Target, a 2Fe-2S iron-sulfur cluster-binding protein from Actinomycetes: MIIVHDRKDVRHEFDVPEGKALMLQLRPKKIGIIGLCNGNAACGTCHVYVEKEWLDRLPEPDEYEAEMLEEVVERRENSRLACQVEYRAELDGLEMTVAHRS

Starting minibinder, 86 residues: KTYVERDLLEWDPEELRRLFGRIVRRFLIRIERARGNKRRVKHLAKDMLAFLQYMYNVFRGAGELSSEIRETIERNRRFGIWLLNN

Predicted structure:
Amino acid sequence: MIIVHDRKDVRHEFDVPEGKALMLQLRPKKIGIIGLCNGNAACGTCHVYVEKEWLDRLPEPDEYEAEMLEEVVERRENSRLACQVEYRAELDGLEMTVAHRS
Amino acid sequence: KTYVERDLLEWDPEELRRLFGRIVRRFLIRIERARGNKRRVKHLAKDMLAFLQYMYNVFRGAGELSSEIRETIERNRRFGIWLLNN
């Protein structure tokens, strides 16, 4: 499962199937993850802030994600695109916050 | 596909138009970078076509489907279809 804090600072817990991109599971929850480009790192509407203890457990952003992250609103060191993170059992308890509107 | 996120319908029209333009541009950049990789190009084209259809519904639902937006959607839709067939 993952822990997500929405823009109203409400905490949610969601189950995510192994191997699924987080954006695909979060998009239907209506908590601010829109995923307009369907995971092509072209829109920034799945921008999240990953909690520090989890950040180093994620693979580094690739070129496309890194380029998109340069254009998101209120980019932080812990910014990631939820469409570029696949859930794995080793990430059980992964915690993040929905970023501001991009 | 026909579902439109309610928050997008309430966005400032200028911000919505800017977001649309940026995403189209980024799709086109990604397609250009994938030149020579037909599988990757067709994947991007499919997702761009779905995005264009979605934004058509958003702009229509918001009452913001101008002739300029319609033309941009139609032009890039034709390009996306061409990419799928070539």
């Amino acid at each position: 499962m993952i822990i997500v804090h929405d823009r109203k600072d409400v905490r949610h817990e969601f189950d995510v199937p192994e191997g699924k991109a987080l954006m695909l599971q979060l998009r239907p929850k209506k908590i601010g993850i829109i995923g307009l480009c369907n995971g092509n790192a072209a829109c920034g509407t799945c921008h999240v802030y990953v909690e520090k203890e989890w950040l180093d457990r994620l693979p580094e952003p690739d070129e496309y994600e890194a380029e998109m992250l340069e254009e998101v609103v209120e980019r932080r060191e812990n910014s990631r695109l939820a469409c570029q993170v696949e859930y794995r059992a080793e990430l059980d308890g992964l915690e993040m916050t929905v970023a501001h509107r991009s | 596909k026909t579902y439109v996120e309610r928050d997008l319908l309430e966005w400032d029209p200028e911000e919505l138009r800017r977001l649309f333009g940026r995403i189209v541009r980024r799709f086109l950049i990604r397609i250009e970078r994938a030149r020579g990789n037909k599988r990757r190009v067709k994947h991007l084209a499919k997702d761009m076509l779905a995005f264009l259809q979605y934004m058509y519904n958003v702009f229509r639902g918001a009452g913001e489907l101008s002739s300029e937006i319609r033309e941009t959607i139609e032009r890039n839709r034709r390009f996306g279809i061409w990419l799928l067939n070539n």

The site comprised the target's loop from K30 to T45, a helical face bearing E63, Y64, E67, M68 and E71, and the C-terminal R101 and S102. The binder's helix 2 lay across the loop and presented arginines to the acidic helix, while helices 1 and 3 met other parts of the loop. All structures and binding outcomes were computed, and none was measured. Each variant carried mutations in the binder and was compared with its parent, the best design up to that point.

R22->S with R33->Y, both in helix 2, left predicted affinity about the same. Position 22 was marginal either way, grazing target S102 as arginine and E71 as serine. Position 33 exchanged a salt bridge to target E67 for a ring contact with Y64, possibly an even trade. The parent was kept.

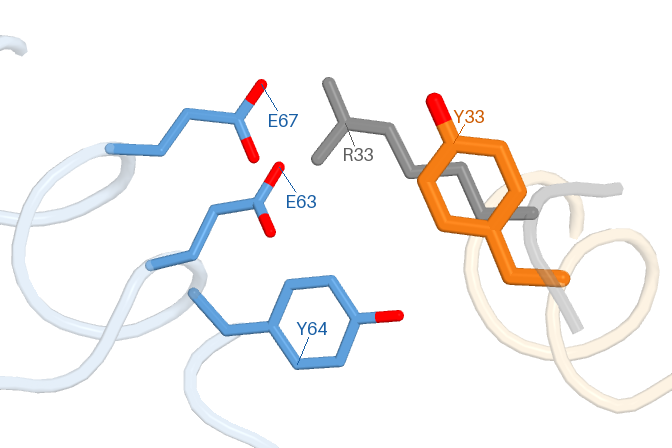
R33->Y beside target E63, Y64 and E67, with the old side chain in gray, the new one in orange and target residues in blue. Here and below, any dashes link polar atoms that lie close in one sampled model; only those that persist from model to model count as bonds in the text.

D47->E, in helix 3, was predicted to impair binding. The aspartate had nestled against target N38 and N40 and hydrogen-bonded to both, whereas glutamate only brushed them. Since the charge was unchanged, the extra methylene probably fitted these asparagines less well.

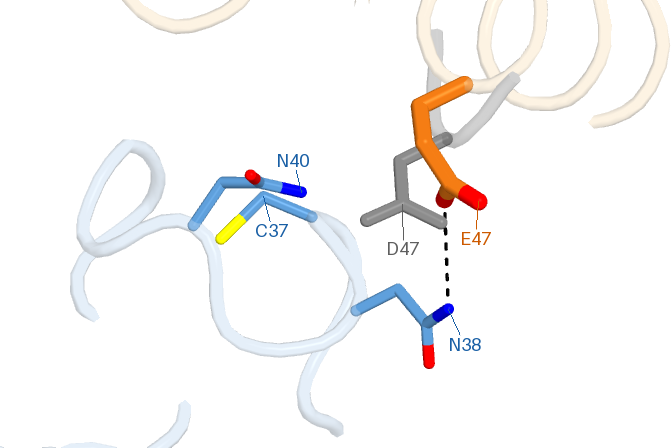
D47->E with target C37, N38 and N40.

The helix 2 pair R26->V and F27->K came out behind in the prediction. Valine still reached target M68 but lost the arginine's contact with A42 and its salt bridge to E71. Lysine found no lasting partner where phenylalanine had rested against target C37 and N40. Either loss could have been responsible.

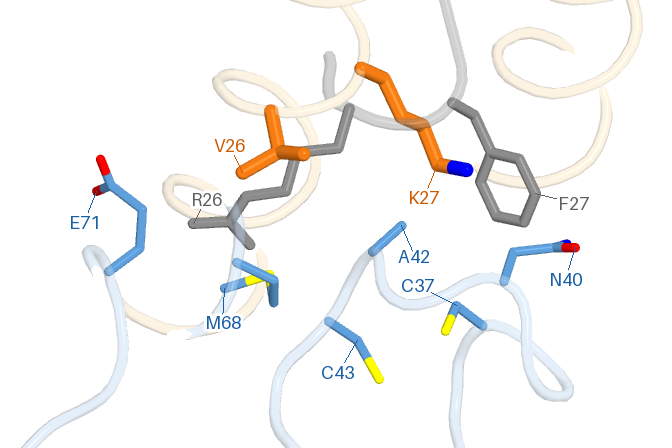
R26->V and F27->K among target C37, N40, A42, M68 and E71.

Predicted affinity decreased with L19->K and R30->E, also in helix 2. K19 replaced a hydrophobic contact at target L36 with hydrogen bonds to the backbone of C43 and S102. E30 stayed against target Y64 but lost the bond to the A41 backbone, and it put a negative charge near E67, formerly a salt-bridge partner. Repulsion plausibly contributed, although it was not isolated.

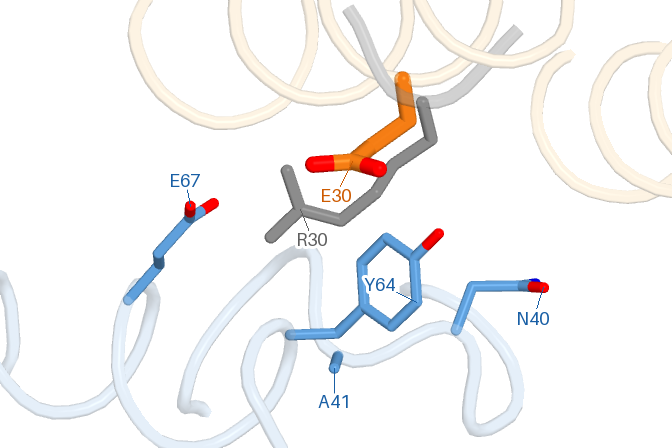
R30->E near target N40, A41, Y64 and E67.

E15->W, early in helix 2, made little difference to predicted binding and was not retained. A salt bridge to target R101 gave way to contacts between the indole and target V73 and S102, which may have compensated for it.

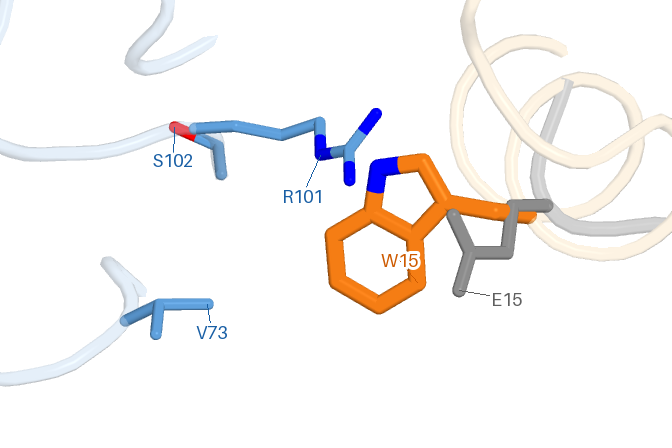
E15->W alongside target V73, R101 and S102.

Combining R26->K with L44->F gave a variant about as likely to bind as the parent, by the model. Lysine preserved the contacts with target A42 and M68 and the salt bridge to E71, suggesting that either long, positive side chain could serve. In helix 3, position 44 shifted from target N40 to Y64. Neither mutation was carried forward.

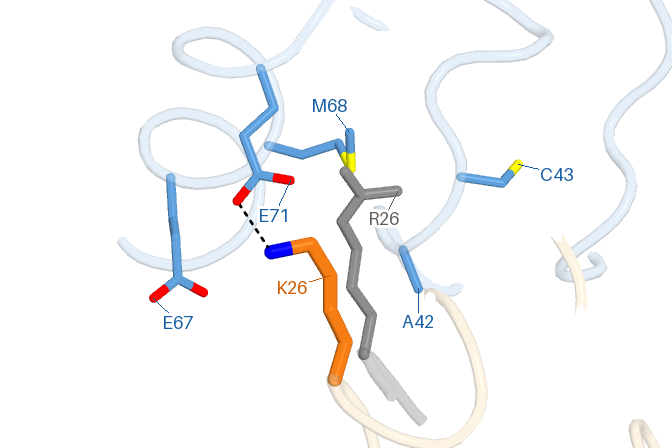
R26->K with target A42, E67, M68 and E71.

H43->Q, in helix 3, came out level in the prediction, so the parent stayed. Histidine had only skimmed target N40, and glutamine made no persistent contact, consistent with a position at the rim of the interface.

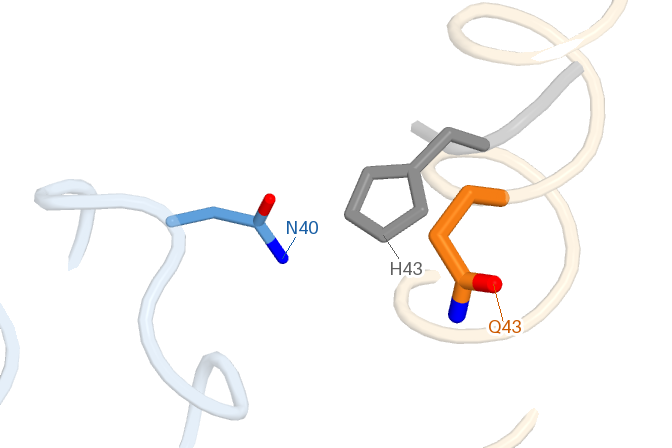
H43->Q and target N40.

Y3->E in helix 1, together with F27->I, was expected to reduce affinity. Position 3 remained against target K30, but isoleucine did not reproduce the ring's contacts with target C37 and N40. Binder R30 and R33 also lost their salt bridges to target E67, so the cost may have extended beyond the mutated positions.

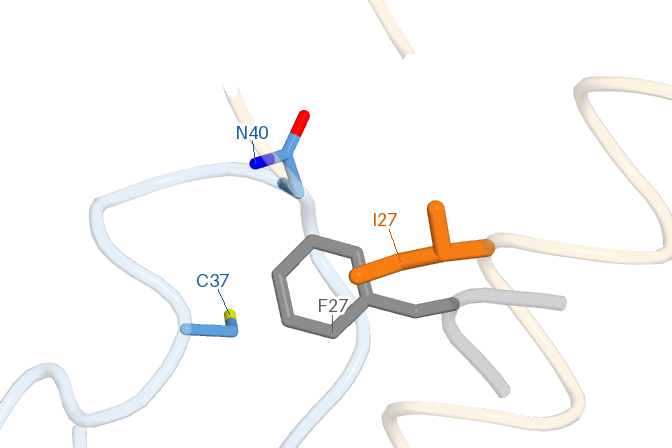
F27->I next to target C37 and N40.

A variant with W11->T and R22->Y was less likely to bind, by the model. In the loop before helix 2, a small hydrogen-bonding threonine replaced the broad ring that had lain against target R101. Y22 gained contact with target M68 and E71, while binder E15 lost its salt bridge to target R101. The changes around R101 may have outweighed anything the tyrosine added.

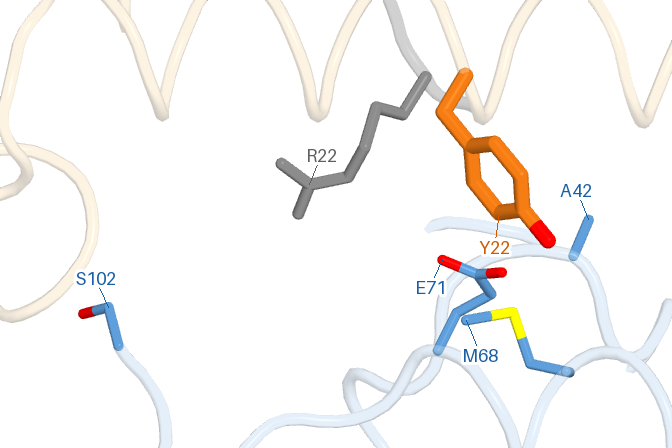
R22->Y amid target A42, M68, E71 and S102.

I23->T, in the middle of helix 2, greatly increased predicted affinity and became the parent. Isoleucine had touched target L36 and C43, and threonine touched A42 and C43. Binder L8 now reached target L36, binder L19 reached target C43, and binder D7 paired with target R7, although binder R30 lost its bonds to target A41 and E67. The smaller, more polar side chain may have let the helix settle against the loop, but the contacts did not fully explain so large a gain.

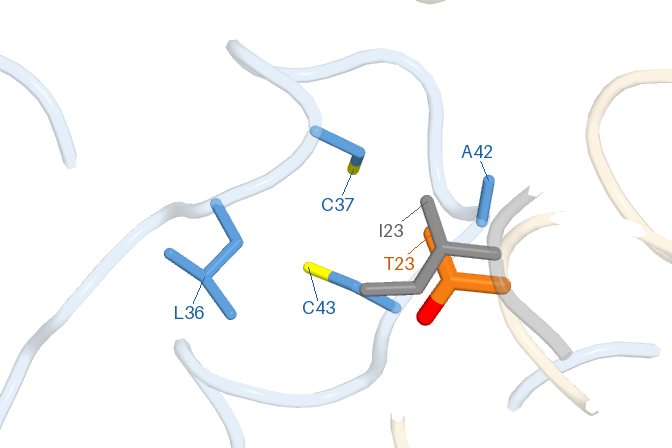
I23->T with target L36, C37, A42 and C43.

On this parent, R33->W with D47->E was predicted to impair binding. Tryptophan lay across target E63, Y64 and E67 but could not replace the arginine's salt bridges to the glutamates. E47 kept the hydrogen bonds to target N38 and N40 this time, with its closest packing moving from N38 to N40. Because D47->E had already fallen behind alone, the decline could not be assigned to the tryptophan.

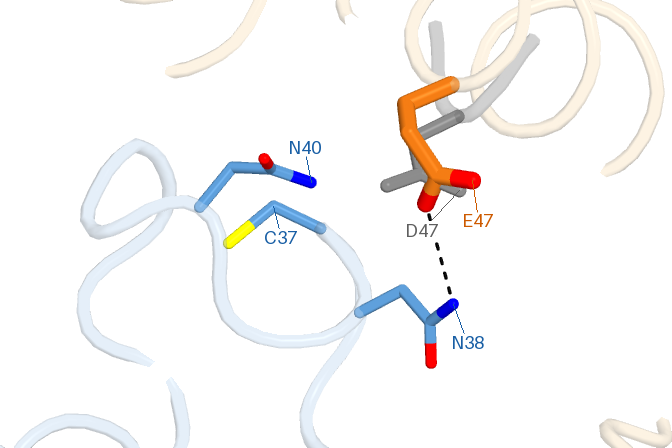
D47->E beside target C37, N38 and N40.

F27->E with R30->Y came out ahead in the prediction, and both were carried forward. E27 only grazed target C37 and A42, giving up the phenylalanine's closer fit to C37 and N40. R30 had bonded to the backbone of target N40 and touched Y64. Y30 instead fitted against target A41, A42 and Y64 and hydrogen-bonded to the backbone of A41 and Y64. This bridge between the target's loop and helix seemed the likelier source of the gain, though neither mutation was tested alone.

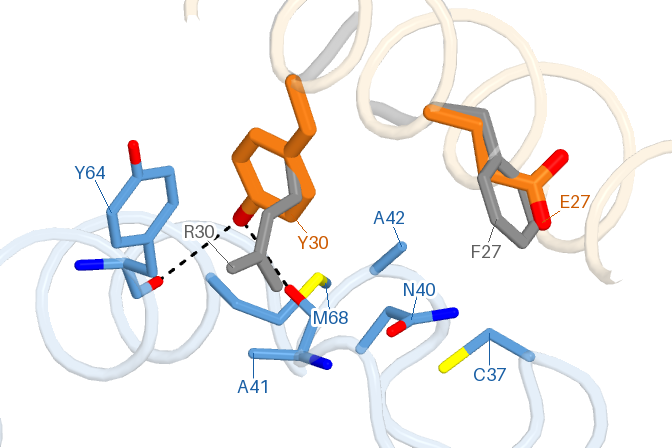
R30->Y and F27->E among target C37, N40, A41, A42 and Y64.

R22->A decreased predicted affinity. Though marginal at the start, R22 by now lay along target M68, E71 and S102 and hydrogen-bonded to the backbone of C43, E71 and S102. Alanine lacked the reach and the donor groups for this, and merely brushed target A42. The arginine's changed role could explain why its earlier replacement by serine had been tolerated.

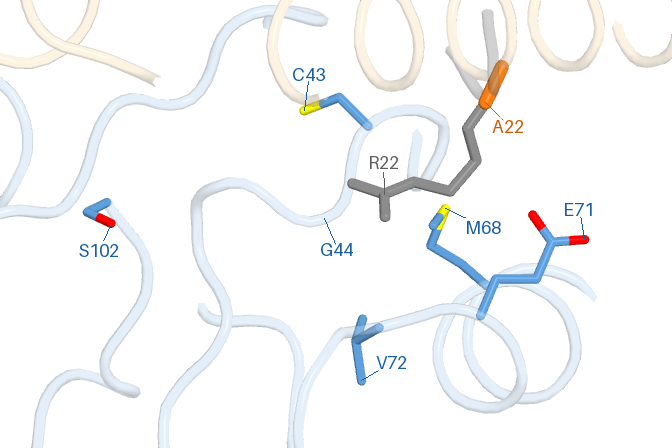
R22->A with target C43, M68, E71 and S102.

D7->E, in helix 1, was expected to enhance affinity and became the parent. The aspartate no longer had a stable partner at this stage, whereas the longer glutamate rested against target I34. Binder M55 also gained contact with target L36 as binder L8 lost it. Added packing along the loop may have outweighed a new, close approach of like charges between binder R6 and target K30.

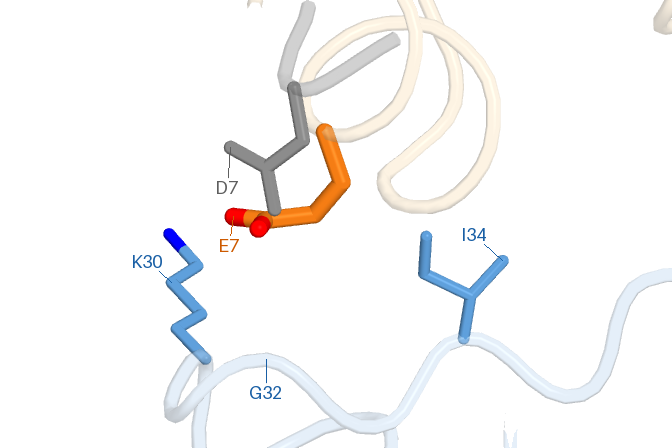
D7->E near target K30, G32 and I34.

With L19->K and R22->H, the design was far less likely to bind, by the model. Lysine kept contact with target T45 and bonded to the backbone of C43 and S102, but gave up the leucine's nonpolar fit against L36 and C43. Histidine still touched target E71 but made none of the arginine's backbone hydrogen bonds, and binder R25 lost its salt bridge to that glutamate. Disturbing neighbouring anchors together probably accounted for the size of the drop.

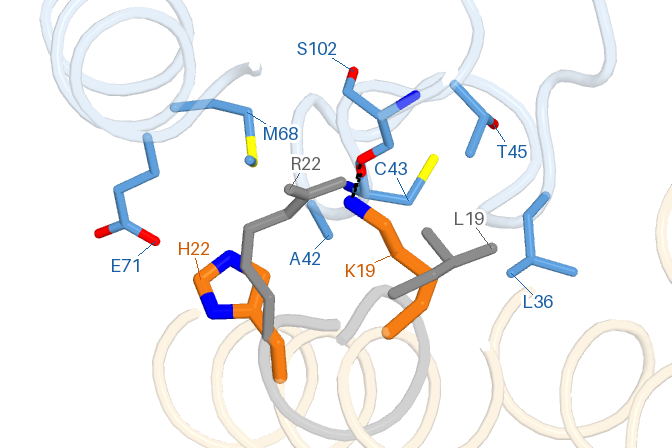
R22->H and L19->K amid target L36, C43, T45, M68, E71 and S102.

T23->W came out behind in the prediction. Tryptophan met target A42 instead of C43, while binder E27 lost contact with target A42 and binder R22 lost its bond to the backbone of target E71. Together with the isoleucine comparison, this suggested limited room at position 23.

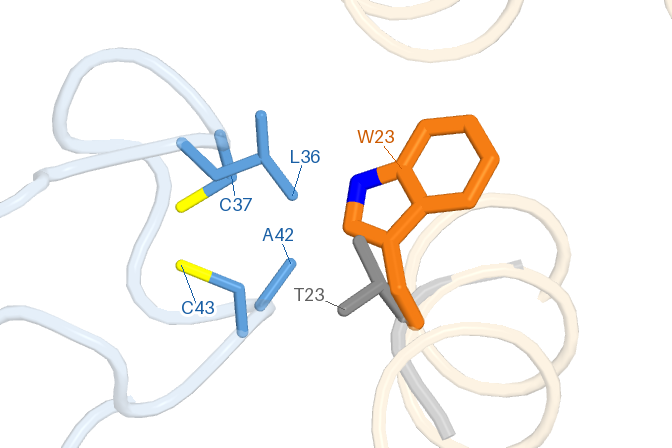
T23->W beside target L36, C37, A42 and C43.

The best design carried D7->E, I23->T, F27->E and R30->Y. It came out far ahead of the start in the prediction, with a confidently modelled interface.

Its sequence: KTYVERELLEWDPEELRRLFGRTVRRELIYIERARGNKRRVKHLAKDMLAFLQYMYNVFRGAGELSSEIRETIERNRRFGIWLLNN

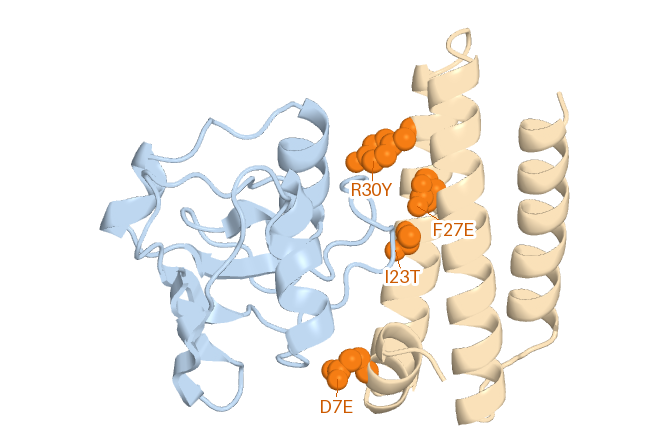
The whole final complex, with the target in pale blue, the binder in pale orange and the side chains that differ from the start as orange spheres.

Overall, the predictions favored an interface centred on binder helix 2: leucine at 19 against target L36, C43 and T45, arginine at 22 to reach the target backbone, and a small threonine at 23 beside target C43. Tyrosine at 30, introduced with glutamate at 27, linked the target's loop to Y64. Positive side chains at binder 25, 26 and 33 complemented target E67 and E71, with lysine apparently acceptable at 26.

On the flanks, the predictions favored glutamate over aspartate at binder 7, against target I34, but aspartate over glutamate at 47, beside target N38 and N40. Binder W11 covered target I34 and R101, and binder F51, Y54 and M55 gave target L36 a hydrophobic surface, although those helix 3 positions were never varied. Binder positions 15 and 43 tolerated the mutations tried. The changes to avoid were bulk at 23, shortening an engaged R22 and lengthening D47. On the weaker evidence of paired mutations, the predictions also disfavored lysine at 19, removing the positive charge at 26 and placing an acid at 30 next to target E67.